The target is a hemerythrin-like domain-containing protein from Alphaproteobacteria.

Target sequence: MLSFEDLHMQNHQIAELAKTLSYLFQDREMCDSGITCELFERYRDKFDTHMSHNKQIYSELLNNNDGTTRAIVGRFIEGEKEIKRLFKKYAEKWCKKGGLRIADHAEFVKETDKMFDLVWNRIQAESEQLYPLARKQDTAA

Starting binder: SKRKRRLKREIKRLERIVRILEKALKRMARKRGSIYFDKDLLRIIERYLREAKRELREARREYRR

Structure prediction before any mutation:
Amino acid sequence: MLSFEDLHMQNHQIAELAKTLSYLFQDREMCDSGITCELFERYRDKFDTHMSHNKQIYSELLNNNDGTTRAIVGRFIEGEKEIKRLFKKYAEKWCKKGGLRIADHAEFVKETDKMFDLVWNRIQAESEQLYPLARKQDTAA
Amino acid sequence: SKRKRRLKREIKRLERIVRILEKALKRMARKRGSIYFDKDLLRIIERYLREAKRELREARREYRR
């Protein structure tokens, strides 16, 4: 299992990539370039990699703890699925060639901001709820 | 001419893209010493910047012809 410091590093890199994407996405002509979809695919890849490292944490907490802890872990697992579904729909809608209109760009930015807010809230919840539970159960340290 | 007007618009577009990518690199460069620095992201942005600069040089050359 990765250290909690490594998990926080991954979360920091995910947040920084979102900030860079938000900066680039404010320009309609930049959104038409291939960099937009390439960087979003990198964002998805970073999120997926991070979630794969959380799986051992889920397994240990589900096997060794009471119903309250199991319910909390269940919510993290379901939230992960929801975010992955959102990423798929977002990519299907926006990672295609085509012209953008002002209304389409405004909708794009709005949906993008909502997606990044969900991931940010997830990252905070991991630090505030999930990882503290895992540290308290730590039998290997 | 019609060709020159098209090239002028393309040059302006590429100049804007170059400026935006250069600013993104500058913001990232502030973080180069951090253990959290994402060097792969830097390389991607640098690649797109080089391509935009190449296209800009070509468009400027065509405009002068």
């Amino acid at each position: 299992m990765l250290s909690f410091e490594d998990l926080h590093m991954q979360n920091h890199q995910i947040a920084e990539l979102a900030k860079t994407l938000s900066y680039l996405f404010q320009d309609r002509e930049m959104c038409d370039s291939g960099i937009t979809c390439e960087l979003f695919e990198r964002y998805r890849d970073k999120f997926d990699t991070h979630m794969s490292h959380n799986k051992q944490i889920y397994s240990e907490l589900l096997n060794n703890n009471d119903g309250t802890t199991r319910a909390i872990v269940g919510r993290f697992i379901e939230g992960e699925k929801e975010i992955k579904r959102l990423f798929k729909k977002y990519a299907e809608k926006w990672c295609k060639k085509g012209g953008l209109r002002i209304a389409d760009h405004a909708e794009f930015v709005k949906e993008t901001d909502k997606m990044f807010d969900l991931v940010w809230n997830r990252i905070q919840a991991e630090s505030e709820q999930l990882y503290p539970l895992a540290r308290k159960q730590d039998t290997a340290a | 001419s019609k060709r020159k007007r098209r090239l002028k618009r393309e040059i302006k577009r590429l100049e804007r893209i170059v400026r935006i990518l250069e600013k993104a690199l500058k913001r990232m460069a502030r973080k180069r010493g951090s253990i959290y620095f994402d060097k792969d992201l830097l390389r991607i942005i640098e690649r797109y910047l080089r391509e935009a600069k190449r296209e800009l040089r070509e468009a400027r050359r065509e405009y002068r012809r």

All structures and binding effects here are computed rather than measured, so they may be mistaken.

## Mutant 1: R16N, R27W, R47Y

Replacing three binder arginines with R16N, R27W and R47Y brings a large predicted loss. In the starting design, R16 on helix 1 forms a salt bridge with target D27, R27 rests against target Y23, and R47 on helix 2 pairs with target E38. Neutral replacements cannot make those salt bridges, which may explain the loss, though the mutant has no reliable pose to inspect. The starting binder remains the working design.

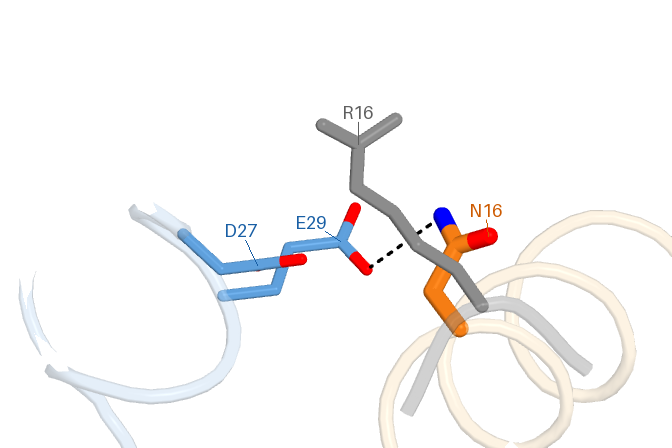
R16N near target D27 and E29, with the old side chain in gray, the new one in orange and target residues in blue. Each close-up shows one of several predicted models, with close polar atoms joined by dashes; a bond that most other predictions lack is treated as absent in the text.

## Mutant 2: R27Y, R47M

With R27Y and R47M, the binder is less likely to bind, by the model. The new tyrosine leaves target Y23 and only grazes E16, K19 and T20, while methionine gives up the salt bridge to target E38. Binder A24 trades target Y23 for L24, and binder L41 and I44 lose target L39. Both helices seem less well seated, and neither mutation is kept.

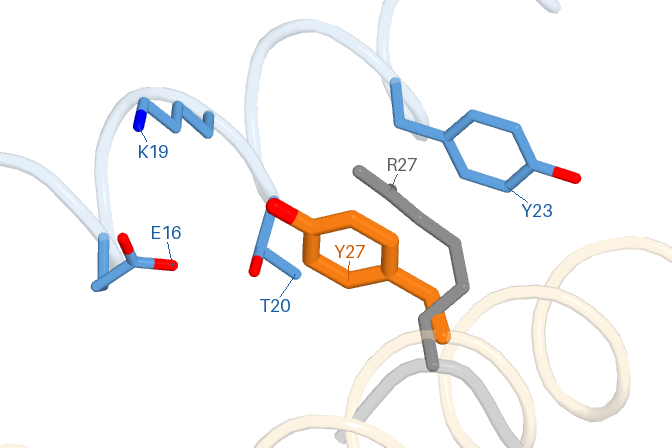
R27Y with target E16, K19, T20 and Y23.

## Mutant 3: L21I, Y36F

L21I in helix 1 and Y36F in the connecting loop give a predicted loss. Isoleucine still meets target M30, and phenylalanine still lies against target M9 and H12. However, the backbone hydrogen bond from position 36 to target Q13 disappears, as does helix 2's contact with target L39. These conservative swaps may nudge the backbone out of place, and both are dropped.

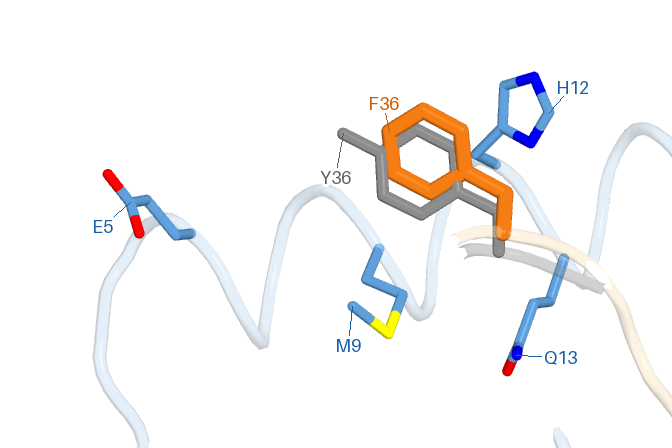
Y36F with target E5, M9, H12 and Q13.

## Mutant 4: Y36G, D40E

Y36G in the loop and D40E in helix 2 produce a predicted gain. Glycine gives up the ring's contacts with target M9 and H12 but keeps the backbone hydrogen bond to Q13. E40 still touches target R42, without the former salt bridge. Shedding contacts does not explain a gain, but comparison with mutant 3 suggests that the backbone bond matters more than the ring. This becomes the working design.

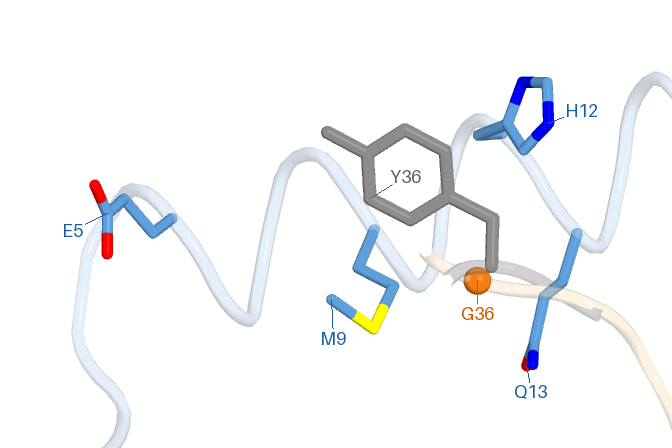
Y36G with target E5, M9, H12 and Q13.

## Mutant 5: I17F, I45V

By the model, I17F in helix 1 and I45V in helix 2 make the binder more likely to bind. Where I17 reached only target M30, the broader phenylalanine also covers E29 and S33. V45, though smaller, settles against target I35, which its predecessor only brushed. Binder R16 adds a salt bridge to target E29, and binder I20 picks up Y23. A closer fit around the target's nonpolar side chains is a plausible cause, and both mutations carry forward.

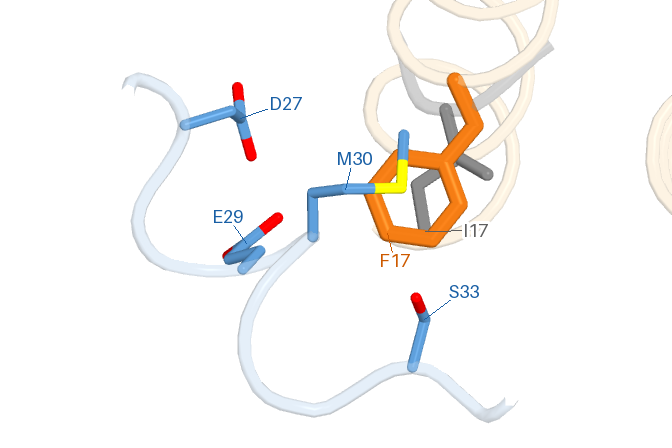
I17F with target D27, E29, M30 and S33.

## Mutant 6: R27M, M28V

Two neighboring mutations in helix 1, R27M and M28V, lead to a large predicted loss. The binder adopts a different pose, with position 27 moving from target Y23 to E29 and M30. Position 28 exchanges a faint contact with target T20 for one with L24. Why the pair relocates the binder is unclear, and the working design stays as it is.

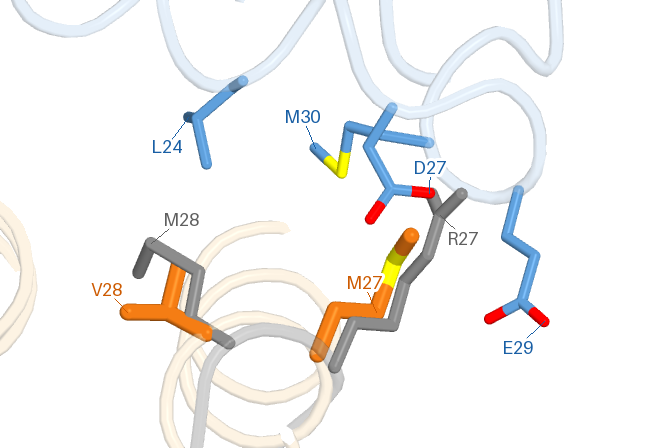
R27M and M28V with target L24, D27, E29 and M30, the old binder laid onto the new pose.

## Mutant 7: S1M, I11V

S1M at the N-terminus and I11V in helix 1 leave the binder much less likely to bind, by the model. Neither original residue has a steady contact with the target, and the mutant cannot be placed with confidence. The contacts offer no explanation, though an effect on the binder's own fold is possible. Both are discarded.

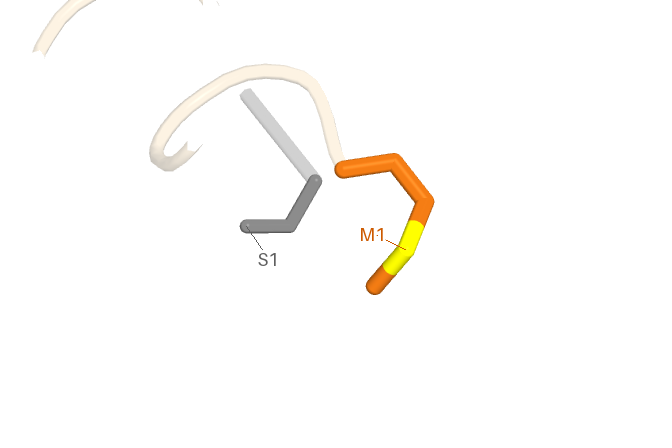
S1M, with the mutant laid onto the earlier design's pose and no target residue close enough to draw.

## Mutant 8: K31R, I44W

A large predicted loss follows K31R in helix 1 and I44W in helix 2. Like the lysine, R31 forms a salt bridge with target E16 while sitting near the positive K19. Tryptophan extends position 44's contacts from target E38 and L39 to I35 and R42, but binder D38 loses its salt bridge to R42, and helix 1 loses contacts with target E29 and Y23. The bulky ring may wedge the surfaces apart. Neither mutation stays.

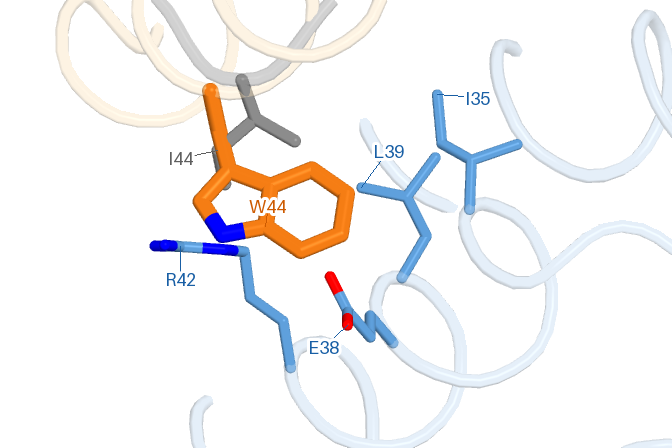
I44W with target I35, E38, L39 and R42.

## Mutant 9: A24W, M28R

The helix 1 pair A24W and M28R gives a predicted loss. The small A24 sat against target Y23, whereas tryptophan lies on M30 and I35 in a shifted pose. R28, replacing a methionine that hardly met the target, forms salt bridges with target D27 and E29. Meanwhile binder K23 loses Y23 and binder R16 loses its packing against D27. The new contacts apparently do not make up for the displacement, and the working design is unchanged.

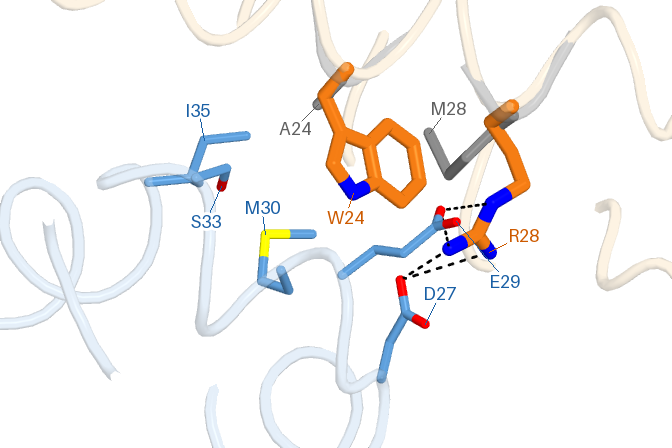
A24W and M28R with target D27, E29, M30, S33 and I35, the old binder laid onto the new pose.

## Mutant 10: R27I, F37N

Combining R27I in helix 1 with F37N in the loop makes binding far less likely, by the model. As in mutant 6, the pose changes and position 27 leaves target Y23 for E29 and M30. N37 loses phenylalanine's light touch on target Q13. Branched isoleucine may lie poorly along Y23, or the loop may need its ring to hold its shape. Both mutations are set aside.

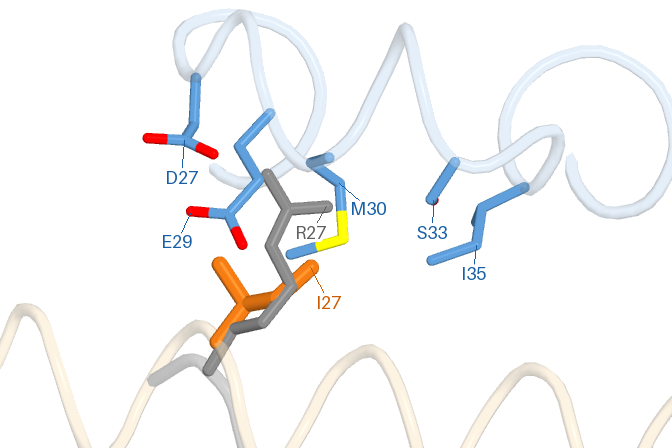
R27I with target D27, E29, M30, S33 and I35, the old binder laid onto the new pose.

## Mutant 11: K8L, M28V, I35Y

K8L and M28V in helix 1, together with I35Y in the loop, yield a predicted gain. Position 8 stays clear of the target, and position 28 still just skims target T20. Tyrosine keeps isoleucine's contact with target M9 and also reaches E5, hydrogen bonding to its backbone. Elsewhere, binder L21 gains target I35, L41 trades target L17 for E16, and R16 packs less against target D27 while keeping the salt bridge. The new loop anchor is an appealing explanation, though it is not tested alone. All three enter the working design.

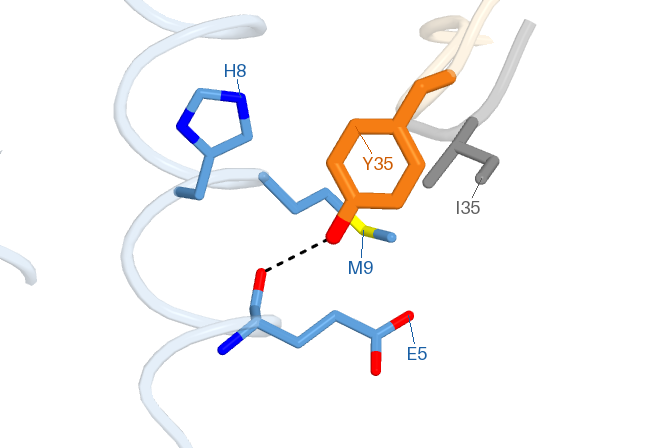
I35Y with target E5, H8 and M9.

## Mutant 12: R16Y, V45L

R16Y in helix 1 and V45L in helix 2 result in a large predicted loss. Tyrosine touches target D27 but cannot replace arginine's salt bridges to D27 and E29, and nearby binder F17 and I20 lose contacts too. Position 45 is only marginally in contact with target I35 before and after. This points to the missing positive charge as the likelier cause, and the pair is not kept.

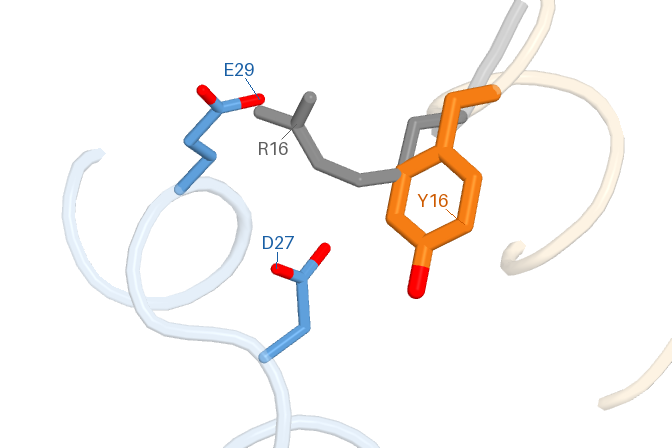
R16Y with target D27 and E29.

## Mutant 13: R16H, A24N, Y35F

The model rates the binder much less likely to bind with R16H, A24N and Y35F. Histidine, shorter and mostly uncharged, loses both of R16's salt bridges. N24 leaves target Y23 to touch M30 and hydrogen bond with S33. F35 lacks tyrosine's hydroxyl and comes away from target E5 and M9. With several anchors gone at once, no single mutation can be blamed, and none carries forward.

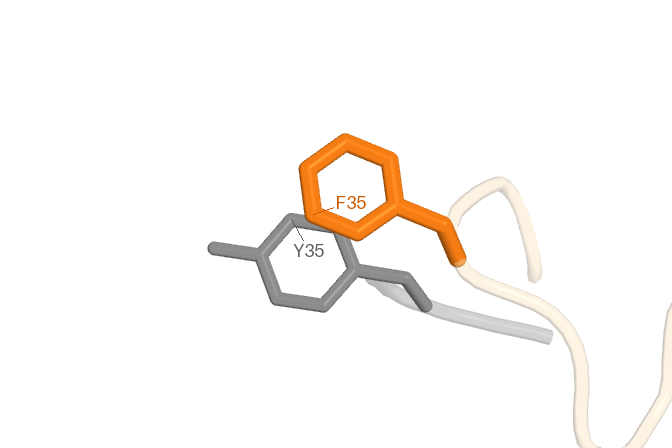
Y35F, with the old binder laid onto the new pose and no target residue close enough to draw.

## Mutant 14: F37Q, D38E

The loop mutations F37Q and D38E cause a large predicted loss. In the working design, F37 grazes target Q13, while D38 sits against Q13 and forms a salt bridge with target R42. The mutant has no dependable pose. Since glutamate preserves the charge, its extra length or the missing ring at position 37 may upset the loop. The working design stands.

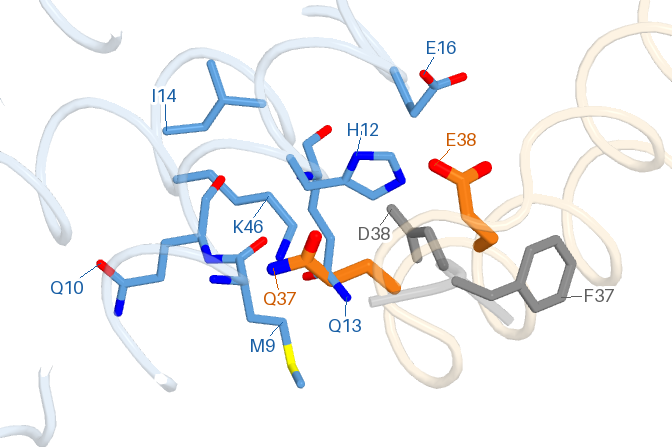
D38E and F37Q with target M9, Q10, H12, Q13, I14, E16 and K46, the mutant laid onto the earlier design's pose.

## Mutant 15: A24F, D38P, E40L

With A24F, D38P and E40L, the predicted loss is large. The binder docks differently, putting F24 on target L24 and M30 instead of Y23. P38 ends up at Y23, and L40 has no stable contact. Both acidic residues that faced target R42 are gone, and position 24 is again enlarged, so either change could be responsible. All three are dropped.

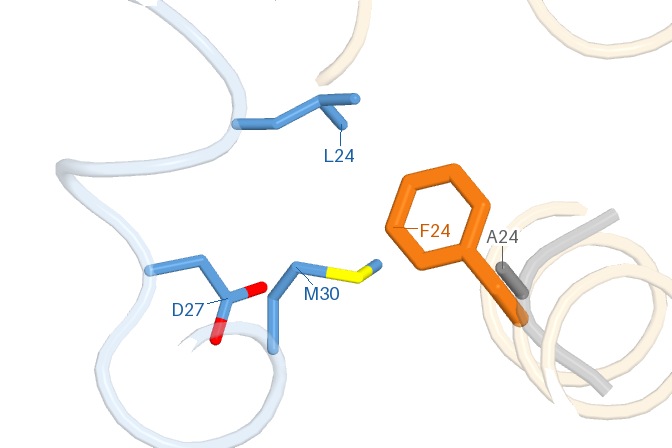
A24F with target L24, D27 and M30, the old binder laid onto the new pose.

## Mutant 16: R27M, Y35I, E51Q

R27M, Y35I and E51Q make essentially no predicted difference. This time M27 stays on target Y23, so the site does not strictly need arginine. Binder I35 loses the hydrogen bond to target E5 but lies against H8, M9 and H12, which may compensate. Position 51 in helix 2 remains off the interface, and binder Y48 loses its packing against target E38. The working design is retained.

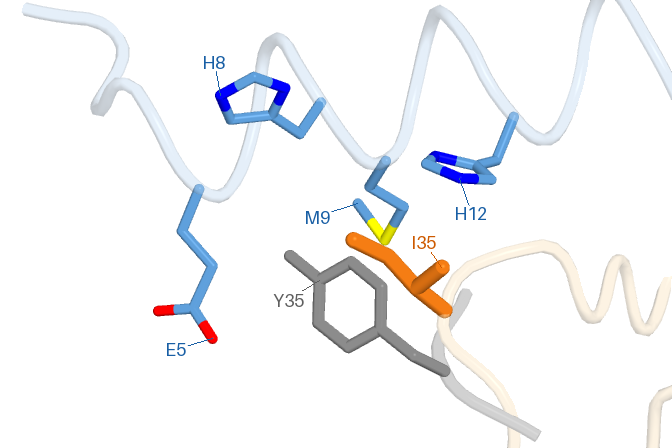
Y35I with target E5, H8, M9 and H12.

## What this target wants

The best design is mutant 11, which carries K8L, I17F, M28V, I35Y, Y36G, D40E and I45V. Its modelled interface is confident, and it is predicted to be far more likely to bind than the starting design.

Final binder: SKRKRRLLREIKRLERFVRILEKALKRVARKRGSYGFDKELLRIVERYLREAKRELREARREYRR

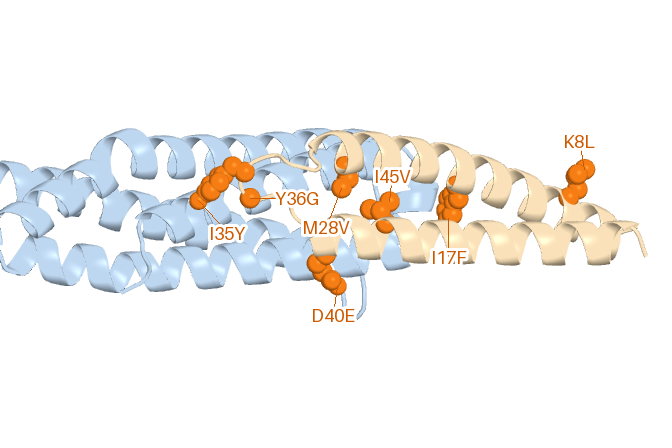
The whole final complex, with the target in pale blue, the binder in pale orange and side chains that differ from the start as orange spheres.

On helix 1, the predictions favor arginine at binder position 16 to pair with target D27 and E29, and nonpolar F17, I20 and L21 around target M30. Target Y23 seems best served by a small residue at position 24 and a long, flexible one at 27, either arginine or, in one setting, methionine.

In the loop, they favor tyrosine or isoleucine at 35 against target M9, glycine at 36 with its backbone bonded to target Q13, a retained F37, and aspartate at 38 facing target R42. On helix 2, the favored design places L41 and I44 on target L39, R47 opposite target E38, and Y48 where it can hydrogen bond to E38 and the backbone of target G34.

The predictions argue against removing the charges at 16, 38 and 47, or enlarging 24 and 44, although each was tried only alongside other mutations. New contacts tend to go with a predicted gain when the existing pose is preserved, and with a predicted loss when the binder is displaced from target Y23.